Nanobody design against a Pseudomonadaceae cupin domain-containing protein

The target is a cupin domain-containing protein from Pseudomonadaceae: MITYSSANKDDELVYIGSPESLGATTLSETEIKLYARLDLGGGEAPLTTGLFEVTKGRFRFTYPFSELATLIEGEIEITDESGNSVTYEGGDGRSWFIRKGATVIWDVKSEKARKSFFSATTDI

The starting nanobody, numbered sequentially rather than by an antibody scheme: QVQLQESGGGLVQAGGSLRLSCAASGRTSYLTTMGWFRQAPGKEREFVAAISLSSGSTKYVDSVKGRFTISRDNSKNTVYLEMNSLKPEDTAVYYCGASPNVFGFDVKEASFLYWGQGTQVTVSS

The two are predicted to dock like this:
Amino acid sequence: MITYSSANKDDELVYIGSPESLGATTLSETEIKLYARLDLGGGEAPLTTGLFEVTKGRFRFTYPFSELATLIEGEIEITDESGNSVTYEGGDGRSWFIRKGATVIWDVKSEKARKSFFSATTDI
Amino acid sequence: QVQLQESGGGLVQAGGSLRLSCAASGRTSYLTTMGWFRQAPGKEREFVAAISLSSGSTKYVDSVKGRFTISRDNSKNTVYLEMNSLKPEDTAVYYCGASPNVFGFDVKEASFLYWGQGTQVTVSS
């Protein structure tokens, strides 16, 4: 059993590149760095879970997987293709679900933001 | 956070064979893809072959299909490139690359965050 909570906000993560490393597109001038800890999966595994952290900036991402995620720390705004936006704050208890194939814009407002997540690469 | 060390390059006559090795050390548990790129003098670095460390799936550039084989050892920390039927146009510096692609099996150069120093392969006619 693995627990994800605010206690994970300072866990050590591994640098995994930039939004372009995931097939996303950076939209802001500031360099965006990505970090992760994978507790299950990665690569071509059908199911993945862990921690993910991103530094301040904006990027566009078309999801190659479906994701359920909860923000542990920071402030982000997610905007869908219809222009609907939601702002999430770490510790507010809200989660998002984004279906494979959806395109969104992430706007990381804080110096960094960290989420717990579960993702699936298969259609559901 | 990851170091890559290539070996196995050298001089070989056309039609010959070489085996390249790339050993990864450091925080290798997050690596999901390893592969080979090459750069001939005056040319851009090009993709050669890659292997998914999660699935064992492989990808090759068309010009090496049937001649080159990428594989990995049981630890998944070392990958090999078996190069057979070598041609003078295979002459290049061969670079090992590794990716912490947390999702998918992408062989674009930008997805490879860690690089070795390169090993020279020279194929004489």

All structures and effects on binding described here come from a prediction model, not from laboratory measurement.

The first candidate applies p.Ser52Asp + p.Ser54Tyr + p.Phe103Leu to the starting nanobody, our initial reference. Both CDR2 serines hydrogen-bond to target Glu44, Ser54 through that residue's backbone, while Phe103 in CDR3 rests against target Thr48, Phe65 and Phe117. Predicted affinity is lower, and the model cannot place the binder reliably. An aspartate may repel Glu44, and leucine offers less hydrophobic surface than a ring.

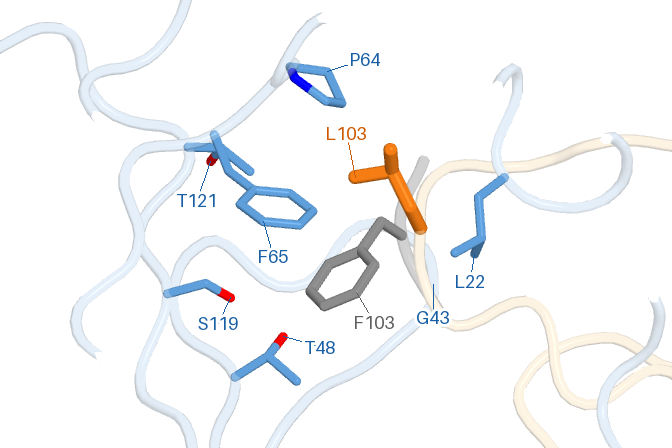
The p.Phe103Leu site near target Thr48, Pro64 and Phe65, with the old side chain gray, the new one orange and target residues blue. Each close-up shows one of several predicted models, with close polar atoms joined by dashes; the discussion ignores those that don't recur across predictions.

Next is p.Phe105Ile + p.Leu113Arg, both in CDR3. Phe105 lies against target Glu44, and Leu113 covers the target strand from Tyr15 to Gly17. The pair is predicted to destabilize the complex severely. No dependable pose emerges, but a charged arginine seems ill suited to that largely nonpolar strand.

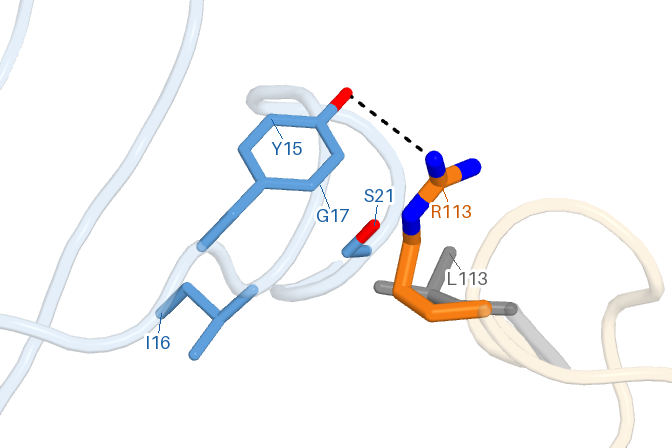
The p.Leu113Arg site beside target Tyr15, Ile16 and Gly17.

In p.Ser52Tyr + p.Ser99Gly + p.Asn101Gln, the serine bonded to target Glu44 changes along with two CDR3 residues. Ser99 has no consistent contact, and Asn101 hydrogen-bonds to target Gly43, backbone to backbone. This candidate comes out behind in the prediction, its docking uncertain. Tyrosine may be too bulky near Glu44, or glycine may loosen the loop.

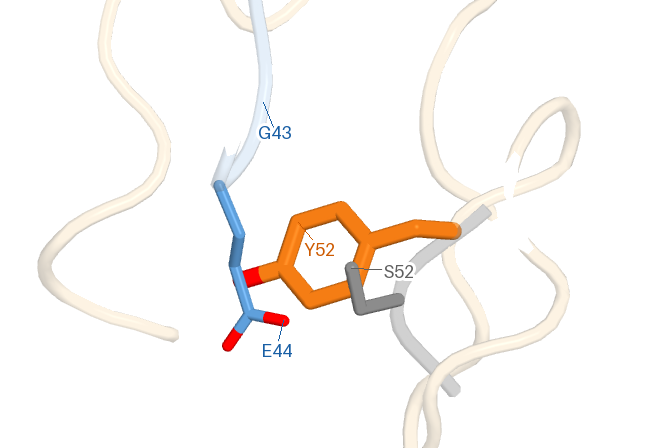
The p.Ser52Tyr site with target Gly43 and Glu44.

With p.Phe103Asn + p.Phe105Met, CDR3 exchanges the ring on target Thr48, Phe65 and Phe117 and the ring on Glu44. This is predicted to weaken binding greatly, and no arrangement is convincing. Losing both broad, rigid side chains probably removes much of the loop's packing.

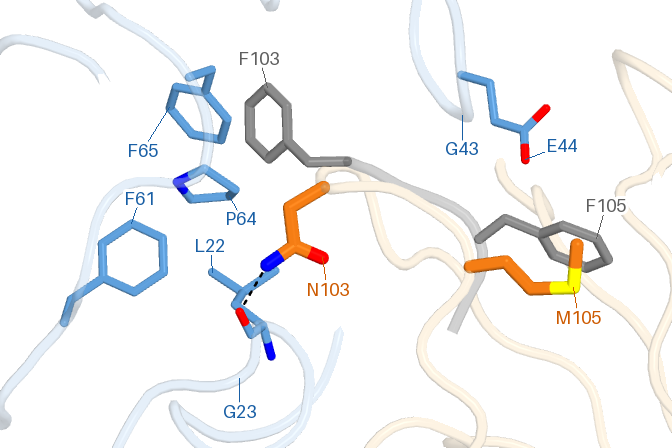
The replacements p.Phe103Asn + p.Phe105Met near target Glu44, Pro64 and Phe65.

The candidate p.Thr32Val + p.Phe103Leu alters a CDR1 threonine touching target Gly43 and, again, the ring against target Phe65 and Phe117. Predicted affinity is lower, with the binding mode unresolved. Leu103 is common to this result and the first, which casts suspicion on it, though it is never tested alone.

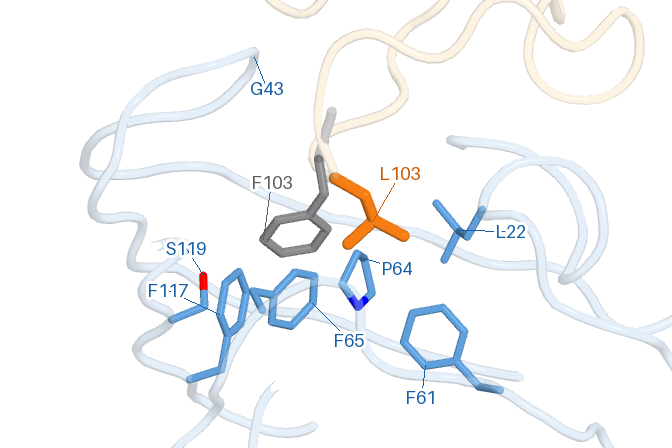
The p.Phe103Leu site among target Leu22, Phe65 and Phe117.

Then comes p.Tyr30Ser + p.Ser55Gly. Tyr30 in CDR1 leans on target Val14, and Ser55 in CDR2 hydrogen-bonds to target Glu44. Predicted affinity is essentially unchanged, so the reference stays. Ser30 still reaches Val14, Gly55 bonds to Glu44 through its backbone, and binder Ser57 adds a hydrogen bond to the same glutamate. The loops apparently compensate for the smaller side chains.

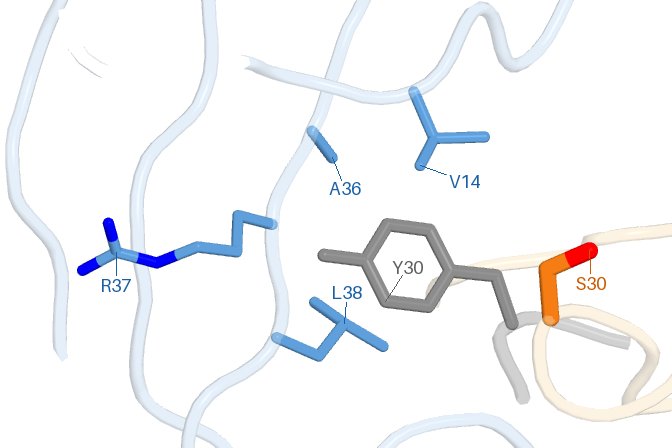
The p.Tyr30Ser site with target Val14, Ala36 and Leu38.

The combination p.Phe103Val + p.Ser111Thr + p.Leu113Asp changes the ring on target Phe65, a serine that grazes target Ser21, and the leucine over target Tyr15 to Gly17. It falls far behind in the prediction, without a trustworthy pose. Valine probably underfills the ring's place, and aspartate, like arginine earlier, would put charge against the nonpolar strand.

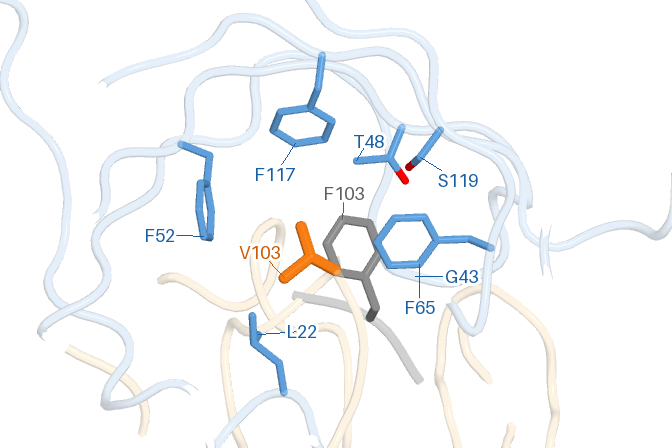
The p.Phe103Val site near target Thr48, Phe65 and Phe117.

In p.Pro100Leu + p.Phe103Tyr, the outgoing CDR3 residues are a proline on target Ile16 and the phenylalanine on target Thr48, Phe65 and Phe117. Together they are predicted to stabilize the complex, and this becomes the reference. Leu100 reaches both Ile16 and Leu38 of the target, while Tyr103 keeps Phe65 and now meets Pro64 and Thr121. Binder Val102 gives up Ile16 and its backbone bond to Gly43. Fuller hydrophobic coverage with a ring retained could explain the gain, but the two contributions cannot be separated.

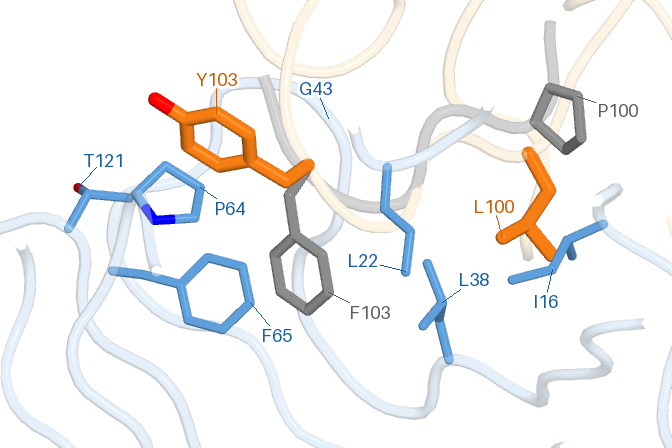
The replacements p.Pro100Leu + p.Phe103Tyr with target Ile16, Leu38, Pro64 and Phe65.

On this background, p.Thr32Ile + p.Gly104Pro changes the threonine now touching target Gly42 and Gly43, and a CDR3 glycine whose backbone hydrogen-bonds to that of Gly43. Predicted affinity is lower. The binder shifts, Ile32 retains only Gly43, Pro104 merely brushes the target loop, and binder serines 52, 54 and 55 lose their bonds to Glu44. Proline has no amide hydrogen and restricts the backbone, so it plausibly disrupts the pairing between the loops.

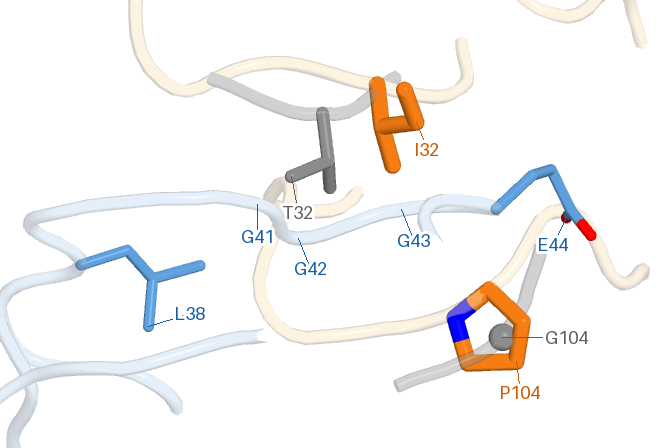
The replacements p.Thr32Ile + p.Gly104Pro beside target Gly42, Gly43 and Glu44.

Next, p.Ser52Gln + p.Tyr103Ser + p.Phe105Met replaces two partners of target Glu44 and the tyrosine on target Pro64, Phe65 and Thr121. A large drop in affinity is predicted, and the model settles on no clear complex. As before, removing both aromatic rings is a likely cause, though the longer Gln52 may contribute.

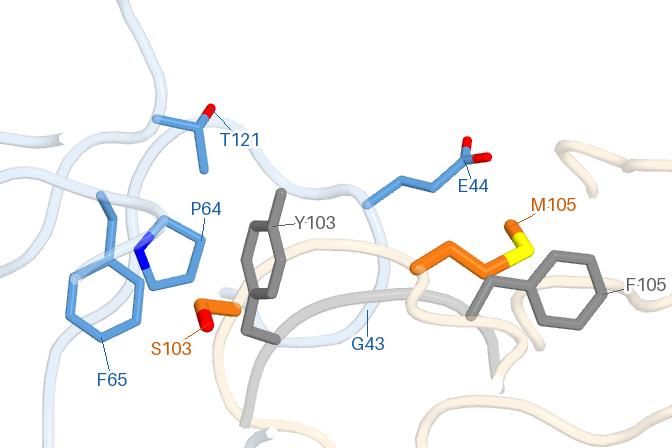
The replacements p.Tyr103Ser + p.Phe105Met near target Glu44, Pro64 and Phe65.

The candidate p.Val102Ile + p.Asp106Ser + p.Lys108Arg stays within CDR3. Val102 sits against target Leu22 and Leu38, whereas Asp106 and Lys108 have no lasting contact. It comes out ahead in the prediction and is the new reference. Ile102 adds target Ile16 and Phe52, Arg108 hydrogen-bonds to the backbone of target Glu20 and Ser21, and Ser106 remains uninvolved. Binder Tyr103 also engages Leu22, while Ser54 loses its bond to Glu44. Isoleucine probably fills the hydrophobic patch better, and the guanidinium suits the carbonyls likely exposed at the end of the short helix.

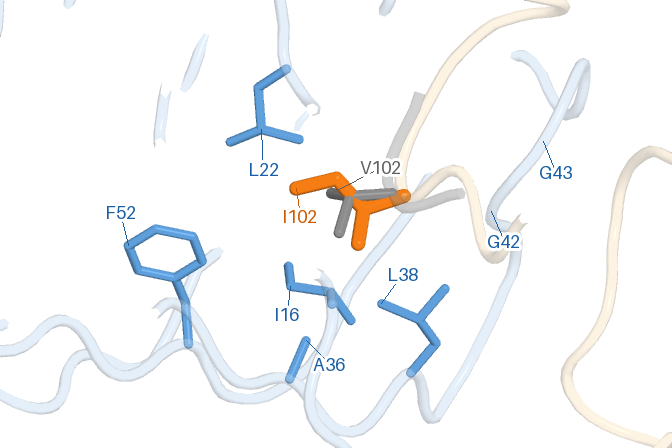
The p.Val102Ile site among target Ile16, Leu22, Leu38 and Phe52.

With p.Thr32Asp + p.Ser57Arg, the residues replaced are the threonine on target Gly43 and a CDR2 serine only just reaching target Glu44. The pair is predicted to strengthen binding and is carried forward. Asp32 keeps the Gly43 contact, and Arg57 forms a salt bridge with Glu44. Binder Tyr103 gains a hydrogen bond to the Ile16 backbone, while Ser52 lets go of Glu44 and Arg27 loses its salt bridge to target Glu12. The new charge pair is the most evident explanation, although Arg57 is not tested separately.

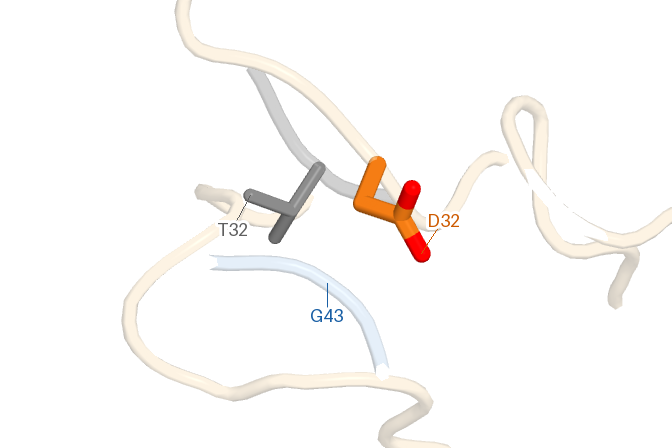
The p.Thr32Asp site next to target Gly43.

Then p.Asp32Thr + p.Arg57Ser + p.Arg108Lys restores three starting residues. Asp32 touches target Gly43, Arg57 pairs with Glu44, and Arg108 bonds to the Glu20 and Ser21 backbone while lying along Leu22 and Gly23. Predicted affinity is much lower. The binder moves, and although Thr32 still meets Gly43, Ser57 hardly reaches Glu44 and Lys108 disengages. This sequence differs from the previous reference only at 108, so the size of the fall suggests that arginine matters there beyond its positive charge.

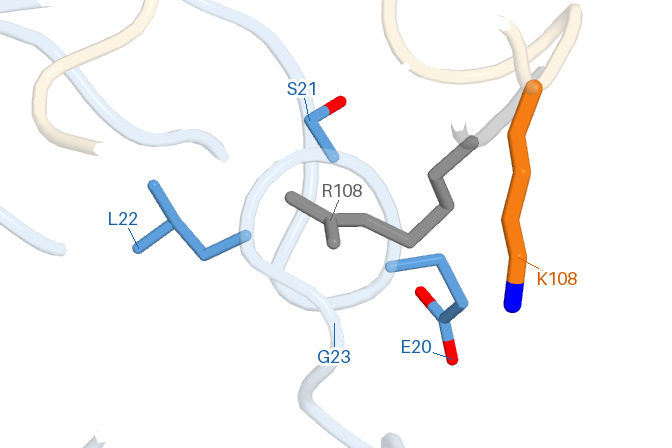
The p.Arg108Lys site with target Glu20, Ser21, Leu22 and Gly23.

In p.Ser55His + p.Ala110Tyr, Ser55 is a hydrogen-bond partner of target Glu44, and Ala110 in CDR3 sits against target Glu20 with its backbone bonded to Ser21. The changes are predicted to destabilize the complex greatly, leaving the orientation in doubt. Both introduce rings where small residues approach closely, so crowding is a reasonable guess.

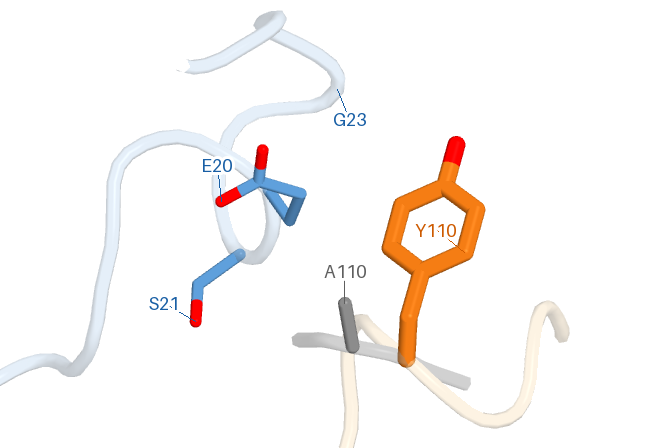
The p.Ala110Tyr site beside target Glu20, Ser21 and Gly23.

The candidate p.Tyr103Glu + p.Ala110Ile changes that same alanine and the tyrosine, which now contacts target Ile16, Ser21 and Leu22 and bonds to the Ile16 backbone. It ends up far behind in the prediction, with no credible docking. Glutamate would bring charge into a largely hydrophobic site, and isoleucine may be too large against the helix.

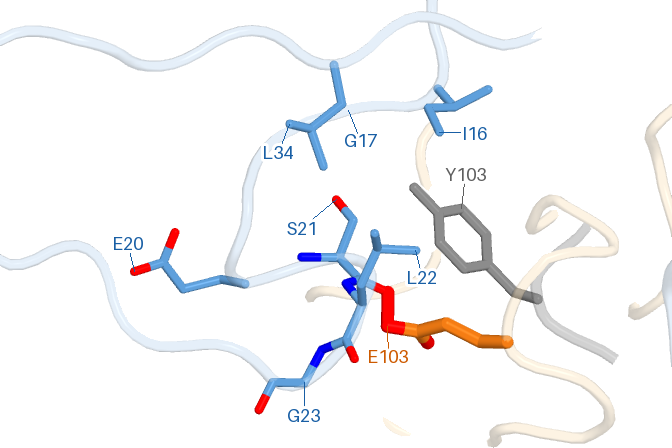
The p.Tyr103Glu site among target Ile16, Ser21 and Leu22.

The best design therefore carries p.Thr32Asp + p.Ser57Arg + p.Pro100Leu + p.Val102Ile + p.Phe103Tyr + p.Asp106Ser + p.Lys108Arg. Its interface is modelled with confidence, and its predicted affinity is far higher than at the start.

Its sequence is: QVQLQESGGGLVQAGGSLRLSCAASGRTSYLDTMGWFRQAPGKEREFVAAISLSSGRTKYVDSVKGRFTISRDNSKNTVYLEMNSLKPEDTAVYYCGASLNIYGFSVREASFLYWGQGTQVTVSS

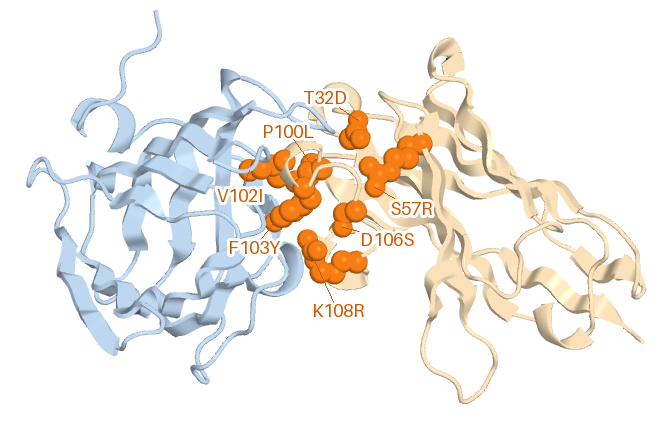
The whole final complex, with the target pale blue, the binder pale orange and side chains that differ from the start as orange spheres.

The predictions favor a binder whose CDR3 covers target Ile16, Leu22 and Leu38 with substantial hydrophobic side chains: leucine at 100 and 113, isoleucine at 102 and an aromatic ring at 103. The target's Glu20 to Gly23 stretch appears to want arginine at binder position 108 and a small residue at 110. Its Gly42 to Glu44 loop is met by the backbone of binder Asn101, by Phe105, and by Ser55 and Arg57, which satisfy the glutamate. Binder positions 30 and 55 seem to tolerate smaller residues. The predictions disfavor losing the rings at 103 and 105, charge at 103 or 113, proline at 104, and added bulk at 52, 55 or 110, though each of these warnings rests on replacements made in combination.